The target is an oxidoreductase from Gordonibacter.

Target sequence: MKALLIDARWCYGCHGCELACQTEHGMKVGENGIVVTQIGVWPYEDKGGAEKWQHSYLPVPTDQCDACAARTSEGELPTCVKHCFANCLRFGEVEELAKGLTDAKQCLYVIEK

Starting antibody Fv, with heavy (HC) and light (LC) chains each numbered sequentially: VH: QVQLVQSGAEVKKPGSSVKVSCKASGGTSLYYMISWVRQAPGQGLEWMGWILIVYGTTNYAQKFQGRVIITADESSNTAYMELNSLKSEDTAVYYCAKQGDPYDDSPDTYNSMSLDIWGQGTMVTVSS VL: DIVLTQTPLSLPVSLGDQASISCRSSQSLVNSFGYTYLHWYLQKPGQSPKLLIYKVSNRASGVPDRFSGSGSGTDFTLKISRVEAEDLGVYFCSQVYYGMRYTFGAGTKLELK

In silico complex, binder last:
């Protein structure tokens, strides 16, 4: 099974992956195979009493994601991975990517198609 | 090739504000991340913050949080840096600089997060 | 914030000398995907900085092969095998890490004896 490994610590919300996916697949305005979700913004107090802010981004594949089959069948990276400004995306087999889950805010999204 | 052209030099009094512009030209991509970096006379480089022109998303260095406002006009491909409550210590050359663009298919720098193209700089002098 | 410490701050040379400039980071710059976003810039008098080396050791387009970068973790070096007059100026190391925040070293002035 194919998956996308996402390092949310590095994602800064540039939306490059969305534009790349939409362009590669000829998708209409309002459609996309990946969506950058903003998580936040809000203040909170940590256990030590310091004021902190929740403000992060997470790119999440949609039902329209096909693992970029046309590119990956040719040995190319998925277009979202190639065009990630922060290099926060990796693509591959679930089992191999899972070995890379060694840090906080890393997410593994399994792609059905 | 993309070029970054900045507004002209400015002389300001303490307590006032300055707004410097940075226009990107010569390219067709709307995916510009513009950083602002300043350099006091005889001193090093100091990153102030960046903006994503298309989305208006900003990130500021902690030192400038609350005093700097970075904005953009997507239709003109122009970023602006406004620095408020000016002090003599803010006398510097202010540069804008651009991260590489993945759509130009430049494998050298496009996803390195380096600042590969710089504006000519804008001298801002703060004196009473 | 990550602090970059450059040494020396001033490096007097004769043309044809080998030059070596150190950049030390207050913490490791290797991210969870194994990338290190440590860059070198050259600023000649009266000019804007120009990208010289990116990601530790990669020469930017048009940069002569007498320039080389090396290092890992916290310790990085820029070397010039044979200094030419056009190489004179101030060299800055720079980094980007978690949160997409840039910092610069204080600079090393390469100047004639």
């Amino acid at each position: 099974m194919k998956a996308l490994l996402i390092d949310a610590r590095w994602c800064y919300g540039c939306h490059g992956c969305e534009l790349a996916c939409q362009t590669e697949h000829g998708m209409k305005v309002g459609e996309n195979g990946i969506v950058v979700t903003q998580i936040g913004v809000w203040p909170y107090e940590d256990k030590g009493g310091a004021e902190k802010w929740q403000h992060s981004y997470l790119p999440v594949p949609t039902d329209q994601c096909d693992a970029c089959a046309a590119r990956t069948s040719e040995g190319e990276l998925p277009t979202c991975v190639k065009h990630c400004f922060a290099n926060c995306l990796r693509f591959g087999e679930v089992e191999e990517l899972a070995k890379g889950l060694t840090d906080a805010k890393q997410c593994l999204y399994v792609i059905e198609k | 090739q993309v070029q970054l052209v900045q507004s002209g030099a400015e002389v300001k009094k303490p307590g006032s504000s300055v707004k410097v512009s940075c226009k990107a030209s010569g390219g067709t991509s709307l995916y510009y991340m513009i950083s602002w970096v300043r350099q006091a006379p005889g001193q090093g480089l100091e990153w102030m913050g960046w903006i994503l022109i298309v989305y208006g998303t900003t990130n500021y260095a902690q030192k400038f949080q609350g005093r700097v406002i970075i904005t953009a006009d997507e239709s003109s491909n122009t970023a602006y840096m406004e620095l408020n409550s000016l002090k003599s210590e803010d006398t510097a050359v202010y540069y804008c600089a651009k991260q590489g663009d993945p759509y130009d298919d430049s494998p050298d720098t496009y996803n390195s997060m380096s600042l590969d193209i710089w504006g000519q700089g804008t001298m801002v002098t703060v004196s009473s | 914030d990550i602090v970059l410490t450059q040494t020396p701050l001033s490096l007097p040379v004769s043309l044809g000398d080998q030059a070596s400039i150190s950049c030390r980071s207050s913490q490791s710059l290797v991210n969870s995907f194994g990338y290190t976003y440590l860059h070198w810039y050259l600023q000649k008098p009266g000019q804007s900085p120009k990208l010289l080396i990116y990601k530790v050791s990669n020469r930017a387009s048009g940069v002569p092969d007498r320039f080389s970068g090396s290092g890992s973790g916290t310790d990085f070096t820029l070397k010039i095998s044979r200094v030419e007059a056009e190489d004179l100026g101030v060299y800055f190391c720079s980094q980007v890490y978690y949160g997409m925040r840039y910092t610069f070293g204080a600079g090393t002035k390469l100047e004639l004896k």

All structures and binding changes here come from computational prediction, not from experiment.

## Mutant 1: HC 102 and LC 31

This mutant has lysine in place of HC Pro102, which has no stable target contact, and glutamine in place of LC Asn31, which rests against target Trp10.

The pair is predicted to be helpful and becomes the parent sequence. The lysine stays clear of the target, while the glutamine keeps Trp10. LC Ser32 now also meets Trp10, and LC Tyr98 reaches target Tyr12. A closer fit around these rings may explain the gain, though neither swap is tested alone.

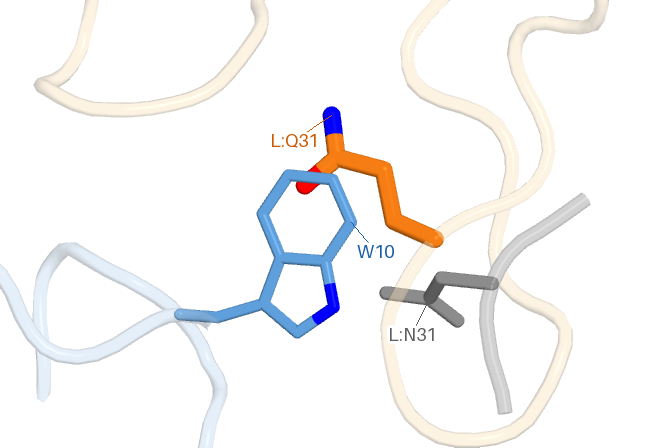
Glutamine in place of LC Asn31 beside Trp10, with the old side chain gray, the new one orange and target residues blue. Throughout, dashed lines are the polar contacts of just the one model drawn; the text follows the consensus of the predictions, so the two can differ.

## Mutant 2: HC 101

Asparagine goes in place of HC Asp101, a CDR-H3 residue without a lasting target contact.

The swap is predicted to be harmless but no real gain, so the parent stays. The asparagine is equally detached. HC Asp108 meets target Arg90 and HC Thr109 hydrogen-bonds to target Asn87, while LC Tyr37 loses its packing there. The charge at HC 101 seems to matter little.

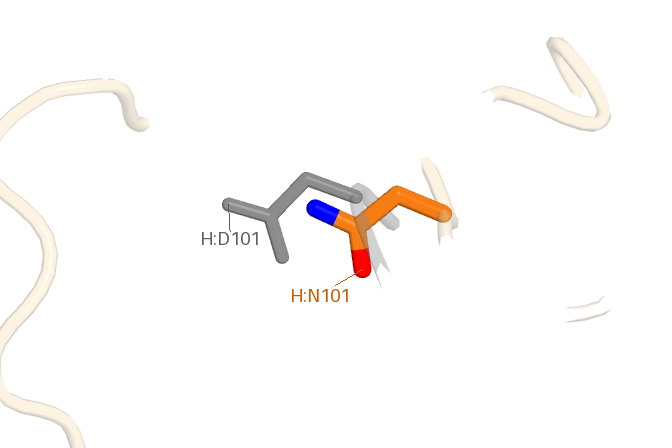
Asparagine in place of HC Asp101, with no target residue near enough to draw.

## Mutant 3: HC 55, HC 107 and LC 99

Here glycine stands in place of HC Tyr55, methionine in place of HC Pro107, and valine in place of LC Gly99. The tyrosine lies against target His15 and Leu19 and hydrogen-bonds to Glu18. The proline grazes target Leu77, and LC Gly99 grazes target Tyr12.

Together they are predicted to be harmful and are dropped. HC Gly55 holds nothing, the methionine only brushes target Arg90, and the valine packs against Tyr12. Losing both the tyrosine's ring and its hydroxyl is the likeliest cost.

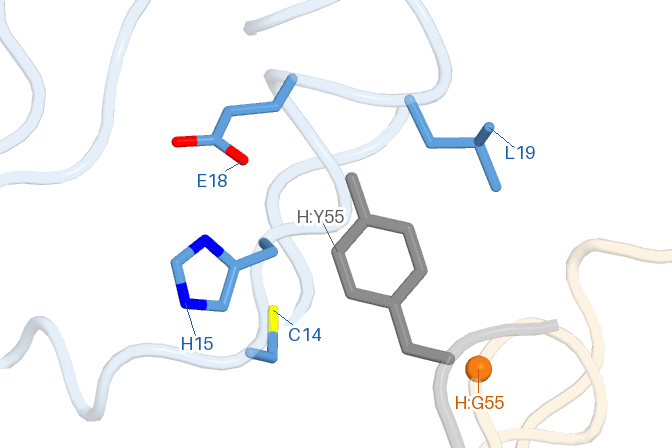
Glycine in place of HC Tyr55, with target Cys14, His15, Glu18 and Leu19.

## Mutant 4: HC 54, HC 110 and LC 35

The swaps are phenylalanine in place of HC Val54, isoleucine in place of HC Tyr110, and tryptophan in place of LC Tyr35. The old residues respectively touch target Leu19, lie on Leu77 and Lys82, and skim Arg90.

This combination is predicted to be harmless, with no clear advantage, and the parent is retained. The phenylalanine keeps Leu19, the isoleucine adds target Val81 and His83, and the tryptophan makes no steady contact. These sites may tolerate different hydrophobic shapes, although opposing effects could be cancelling.

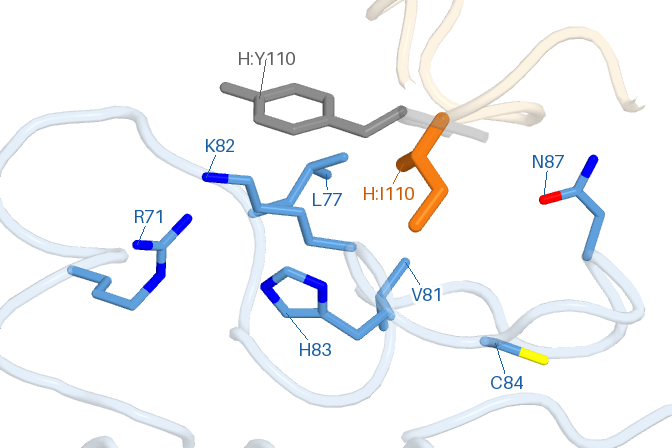
Isoleucine in place of HC Tyr110, with target residues including Leu77, Val81, Lys82 and His83.

## Mutant 5: LC 35 and LC 97

Leucine goes in place of LC Tyr35, which skims target Arg90, and arginine in place of LC Tyr97, which packs against target Trp10.

The result is predicted to be harmful, leaving the parent unchanged. The leucine is out of contact. The arginine still meets Trp10, but LC Tyr98 loses target Tyr12, LC Phe33 loses Asp7, and HC Val54 loses Leu19. A flexible, charged side chain may support this aromatic patch less well than a ring.

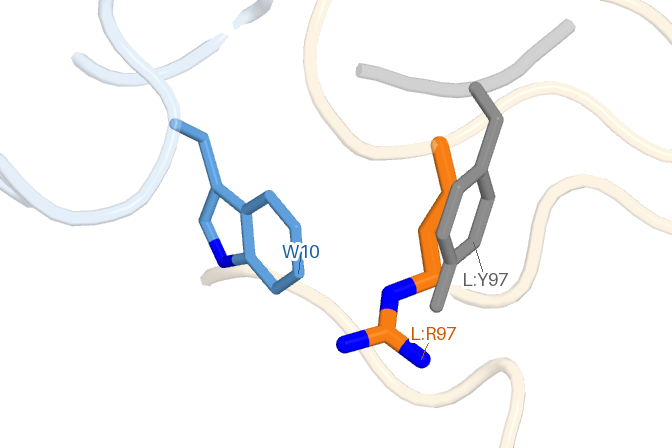
Arginine in place of LC Tyr97, beside target Trp10.

## Mutant 6: HC 31, LC 37 and LC 97

This mutant carries methionine in place of HC Tyr31, asparagine in place of LC Tyr37, and isoleucine in place of LC Tyr97. The first tyrosine covers target Leu19, Ala20 and His83, the second hydrogen-bonds to Asn87, and the third meets Trp10.

Replacing all three is predicted to be harmful, and none is kept. The methionine shifts to target Gly16 and Phe85, the isoleucine retains Trp10, and the asparagine, probably too short, loses Asn87. The blame cannot be divided among them.

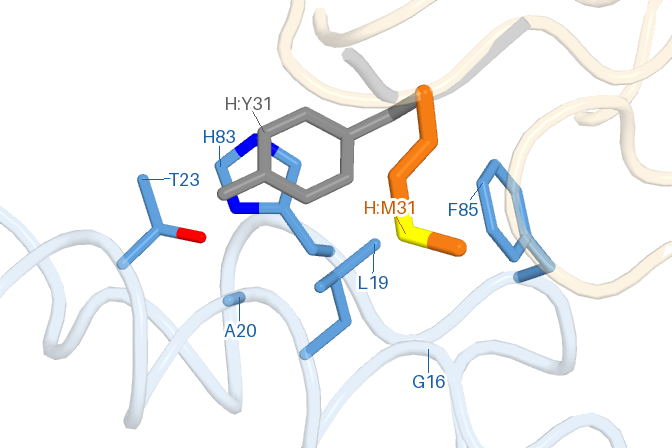
Methionine in place of HC Tyr31, with target residues including Gly16, Leu19, Ala20, His83 and Phe85.

## Mutant 7: HC 99 and LC 33

Aspartate goes in place of HC Gln99, which brushes target Phe85, and tyrosine in place of LC Phe33, which nestles among target Leu5, Asp7, Cys88, Leu89 and Arg90.

The two are predicted to be harmful and are discarded. The antibody shifts on the target. The aspartate still brushes Phe85, while the tyrosine keeps only Leu5 and Arg90. Its hydroxyl may fit poorly in that partly hydrophobic site, though the new charge near Phe85 could also contribute.

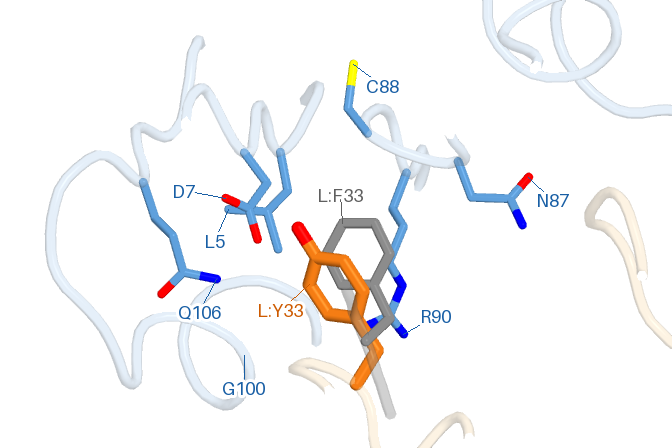
Tyrosine in place of LC Phe33, with target residues including Leu5, Asp7, Cys88 and Arg90.

## Mutant 8: LC 32, LC 97 and LC 99

The LC receives valine in place of Ser32, arginine in place of Tyr97, and tyrosine in place of Gly99. The serine hydrogen-bonds to target Asp7 and touches Trp10, Tyr97 also meets Trp10, and the glycine grazes target Tyr12.

This set is predicted to be very harmful, so the parent stands. Valine, lacking a hydroxyl, cannot keep the hydrogen bond. The arginine hardly reaches Trp10, and the new tyrosine makes only glancing contacts around Tyr12. A lost polar anchor and looser packing probably add up.

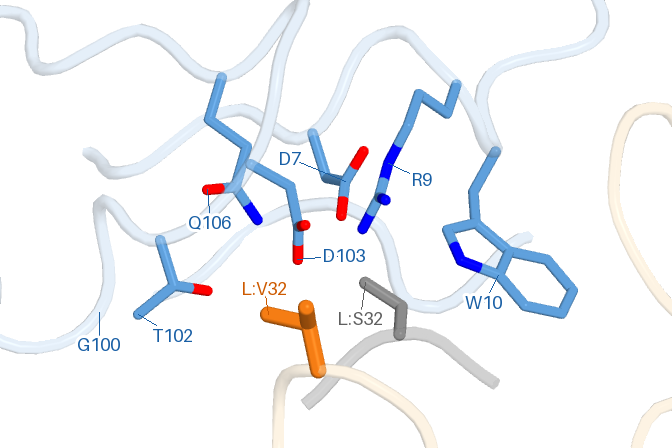
Valine in place of LC Ser32, with target residues including Asp7, Trp10 and Gln106.

## Mutant 9: HC 54, HC 109 and LC 100

Here asparagine is in place of HC Val54, serine in place of HC Thr109, and alanine in place of LC Met100. The old residues pack against target Leu19, Asn87 and Tyr12, respectively.

The trio is predicted to be helpful and joins the parent sequence. The asparagine keeps Leu19, the alanine keeps Tyr12, and the serine just grazes target Leu77. HC Tyr55 leaves Leu19 but hydrogen-bonds to target His15, and HC Thr57 bonds to the backbone of target Cys14. The benefit may come from this resettling of CDR-H2, but no single swap can be credited.

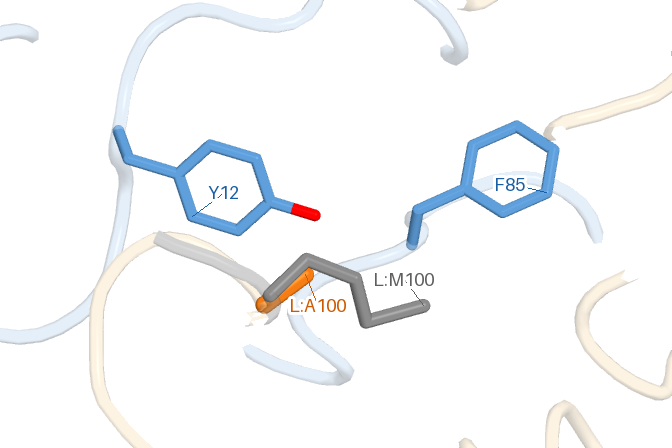
Alanine in place of LC Met100, with target Tyr12 and Phe85.

## Mutant 10: HC 52

The only swap is phenylalanine in place of HC Leu52, which touches target Phe85.

It is predicted to be helpful and is carried forward. The ring keeps Phe85 and adds target Gly16 and Leu19, although HC Asn54 loses Leu19. Glycine has no side chain, so Gly16 plausibly leaves a hollow that a flat ring fills better than leucine does.

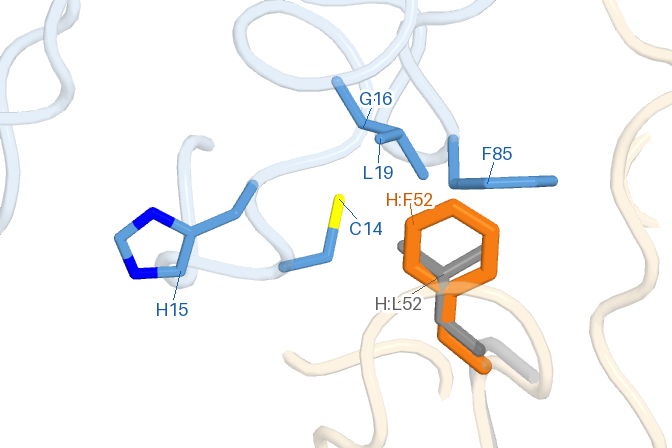
Phenylalanine in place of HC Leu52, with target Cys14, His15, Gly16, Leu19 and Phe85.

## Mutant 11: HC 52, LC 33 and LC 99

Histidine goes in place of HC Phe52, asparagine in place of LC Phe33, and valine in place of LC Gly99. The HC ring covers target Gly16, Leu19 and Phe85, and the LC ring covers Leu5, Cys88, Leu89 and Arg90. The glycine grazes target Tyr12.

The mutant is predicted to be very harmful and is set aside. No reliable bound arrangement emerges, so new contacts cannot be described. Making both hydrophobic anchors polar is a plausible cause.

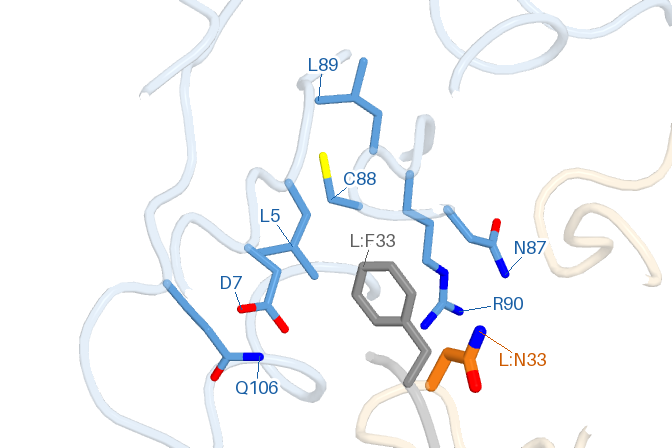
Asparagine in place of LC Phe33, with target residues including Leu5, Cys88, Leu89 and Arg90.

## Mutant 12: HC 57, HC 99 and LC 99

This mutant has tryptophan in place of HC Thr57, phenylalanine in place of HC Gln99, and methionine in place of LC Gly99. The threonine and glutamine hydrogen-bond to the target backbone at Cys14 and Phe85, respectively, and the glycine skims target Tyr12.

These swaps are predicted to be very harmful, and the parent remains. Both hydrogen bonds vanish, as does one from LC Tyr98 to the backbone of target Cys11. The tryptophan meets target His15, the phenylalanine finds no steady partner, and the methionine takes over Tyr12 from LC Ala100. Added bulk apparently cannot replace well-placed polar groups.

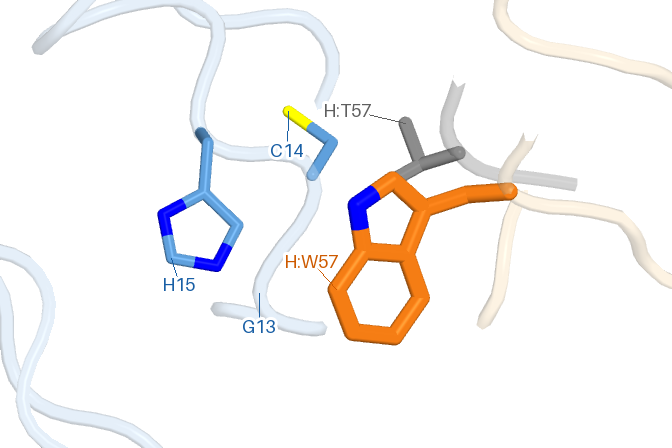
Tryptophan in place of HC Thr57, with target Gly13, Cys14 and His15.

## Mutant 13: HC 52 and LC 31

Valine goes in place of HC Phe52, which spans target Gly16, Leu19 and Phe85, and serine in place of LC Gln31, which touches target Trp10.

Shrinking both is predicted to be very harmful, and neither swap is kept. The serine retains Trp10, but the valine reaches only target Cys14. HC Tyr31 loses target Ala20 and His83, and HC Thr57 loses its hydrogen bond. Valine is probably too small here, consistent with phenylalanine's advantage over leucine.

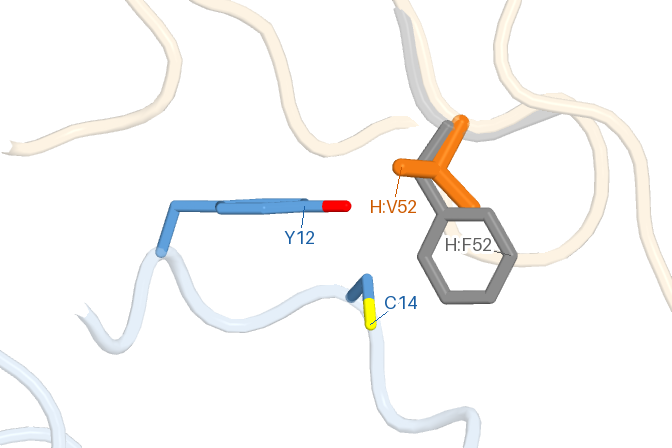
Valine in place of HC Phe52, with target Tyr12 and Cys14 and the old binder laid onto the new pose.

## Mutant 14: HC 110 and LC 33

The swaps are histidine in place of HC Tyr110 and tyrosine in place of LC Phe33. The old tyrosine packs against target Val81 and Arg90 and hydrogen-bonds to the latter. The phenylalanine sits among target Leu5, Cys88, Leu89 and Arg90.

The pair is predicted to be harmful and is not adopted. The histidine meets only target Asn87, and LC Tyr33 again loses Cys88 and Leu89. That repetition suggests the hydroxyl is unwelcome, although this swap is never tested alone.

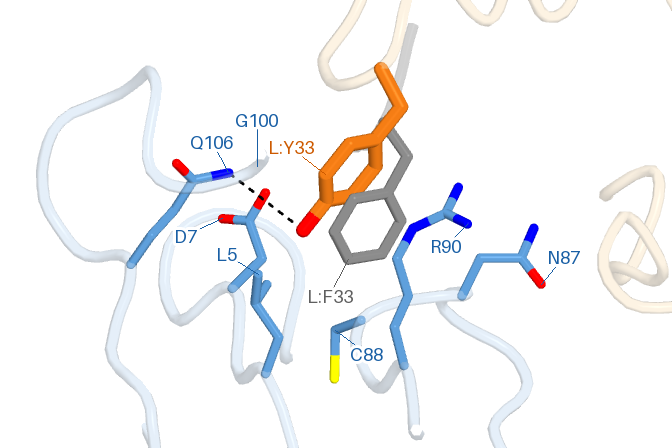
Tyrosine in place of LC Phe33, with target residues including Leu5, Asn87, Cys88 and Arg90.

## What the predictions favor

The best design combines HC Phe52, Asn54, Lys102 and Ser109 with LC Gln31 and Ala100. It has a confidently modelled interface and is predicted to bind far better than the start.

Its sequence: VH: QVQLVQSGAEVKKPGSSVKVSCKASGGTSLYYMISWVRQAPGQGLEWMGWIFINYGTTNYAQKFQGRVIITADESSNTAYMELNSLKSEDTAVYYCAKQGDKYDDSPDSYNSMSLDIWGQGTMVTVSS VL: DIVLTQTPLSLPVSLGDQASISCRSSQSLVQSFGYTYLHWYLQKPGQSPKLLIYKVSNRASGVPDRFSGSGSGTDFTLKISRVEAEDLGVYFCSQVYYGARYTFGAGTKLELK

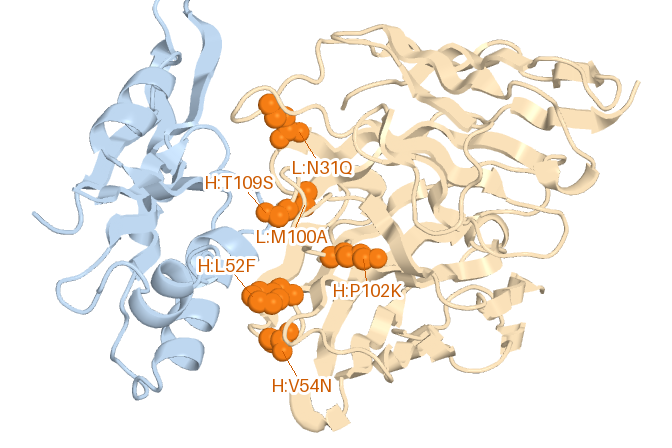
The final complex, with the target pale blue, the binder pale orange and side chains that differ from the start as orange spheres.

The predictions favor an aromatic-rich binder. Phenylalanine at HC 52, over target Gly16, Leu19 and Phe85, is the only gain traced to a single swap. Evidence from combined swaps supports phenylalanine at LC 33, near target Leu5 and Cys88, and tyrosines at HC 31, HC 55 and LC 97, facing target Leu19, His15 and Trp10, respectively.

Around these rings, the target appears to want polar side chains of the right reach: LC Ser32 for Asp7, LC Tyr37 for Asn87, and HC Thr57 and Gln99 for the backbone at Cys14 and Phe85. HC 54 and HC 101 look more permissive.

The predictions argue against small or polar residues at HC 52, added polarity at LC 33, and trading hydrogen bonds for bulk. Glycine also looks safest at LC 99, since every mutant that enlarges it fares worse, though always alongside other swaps.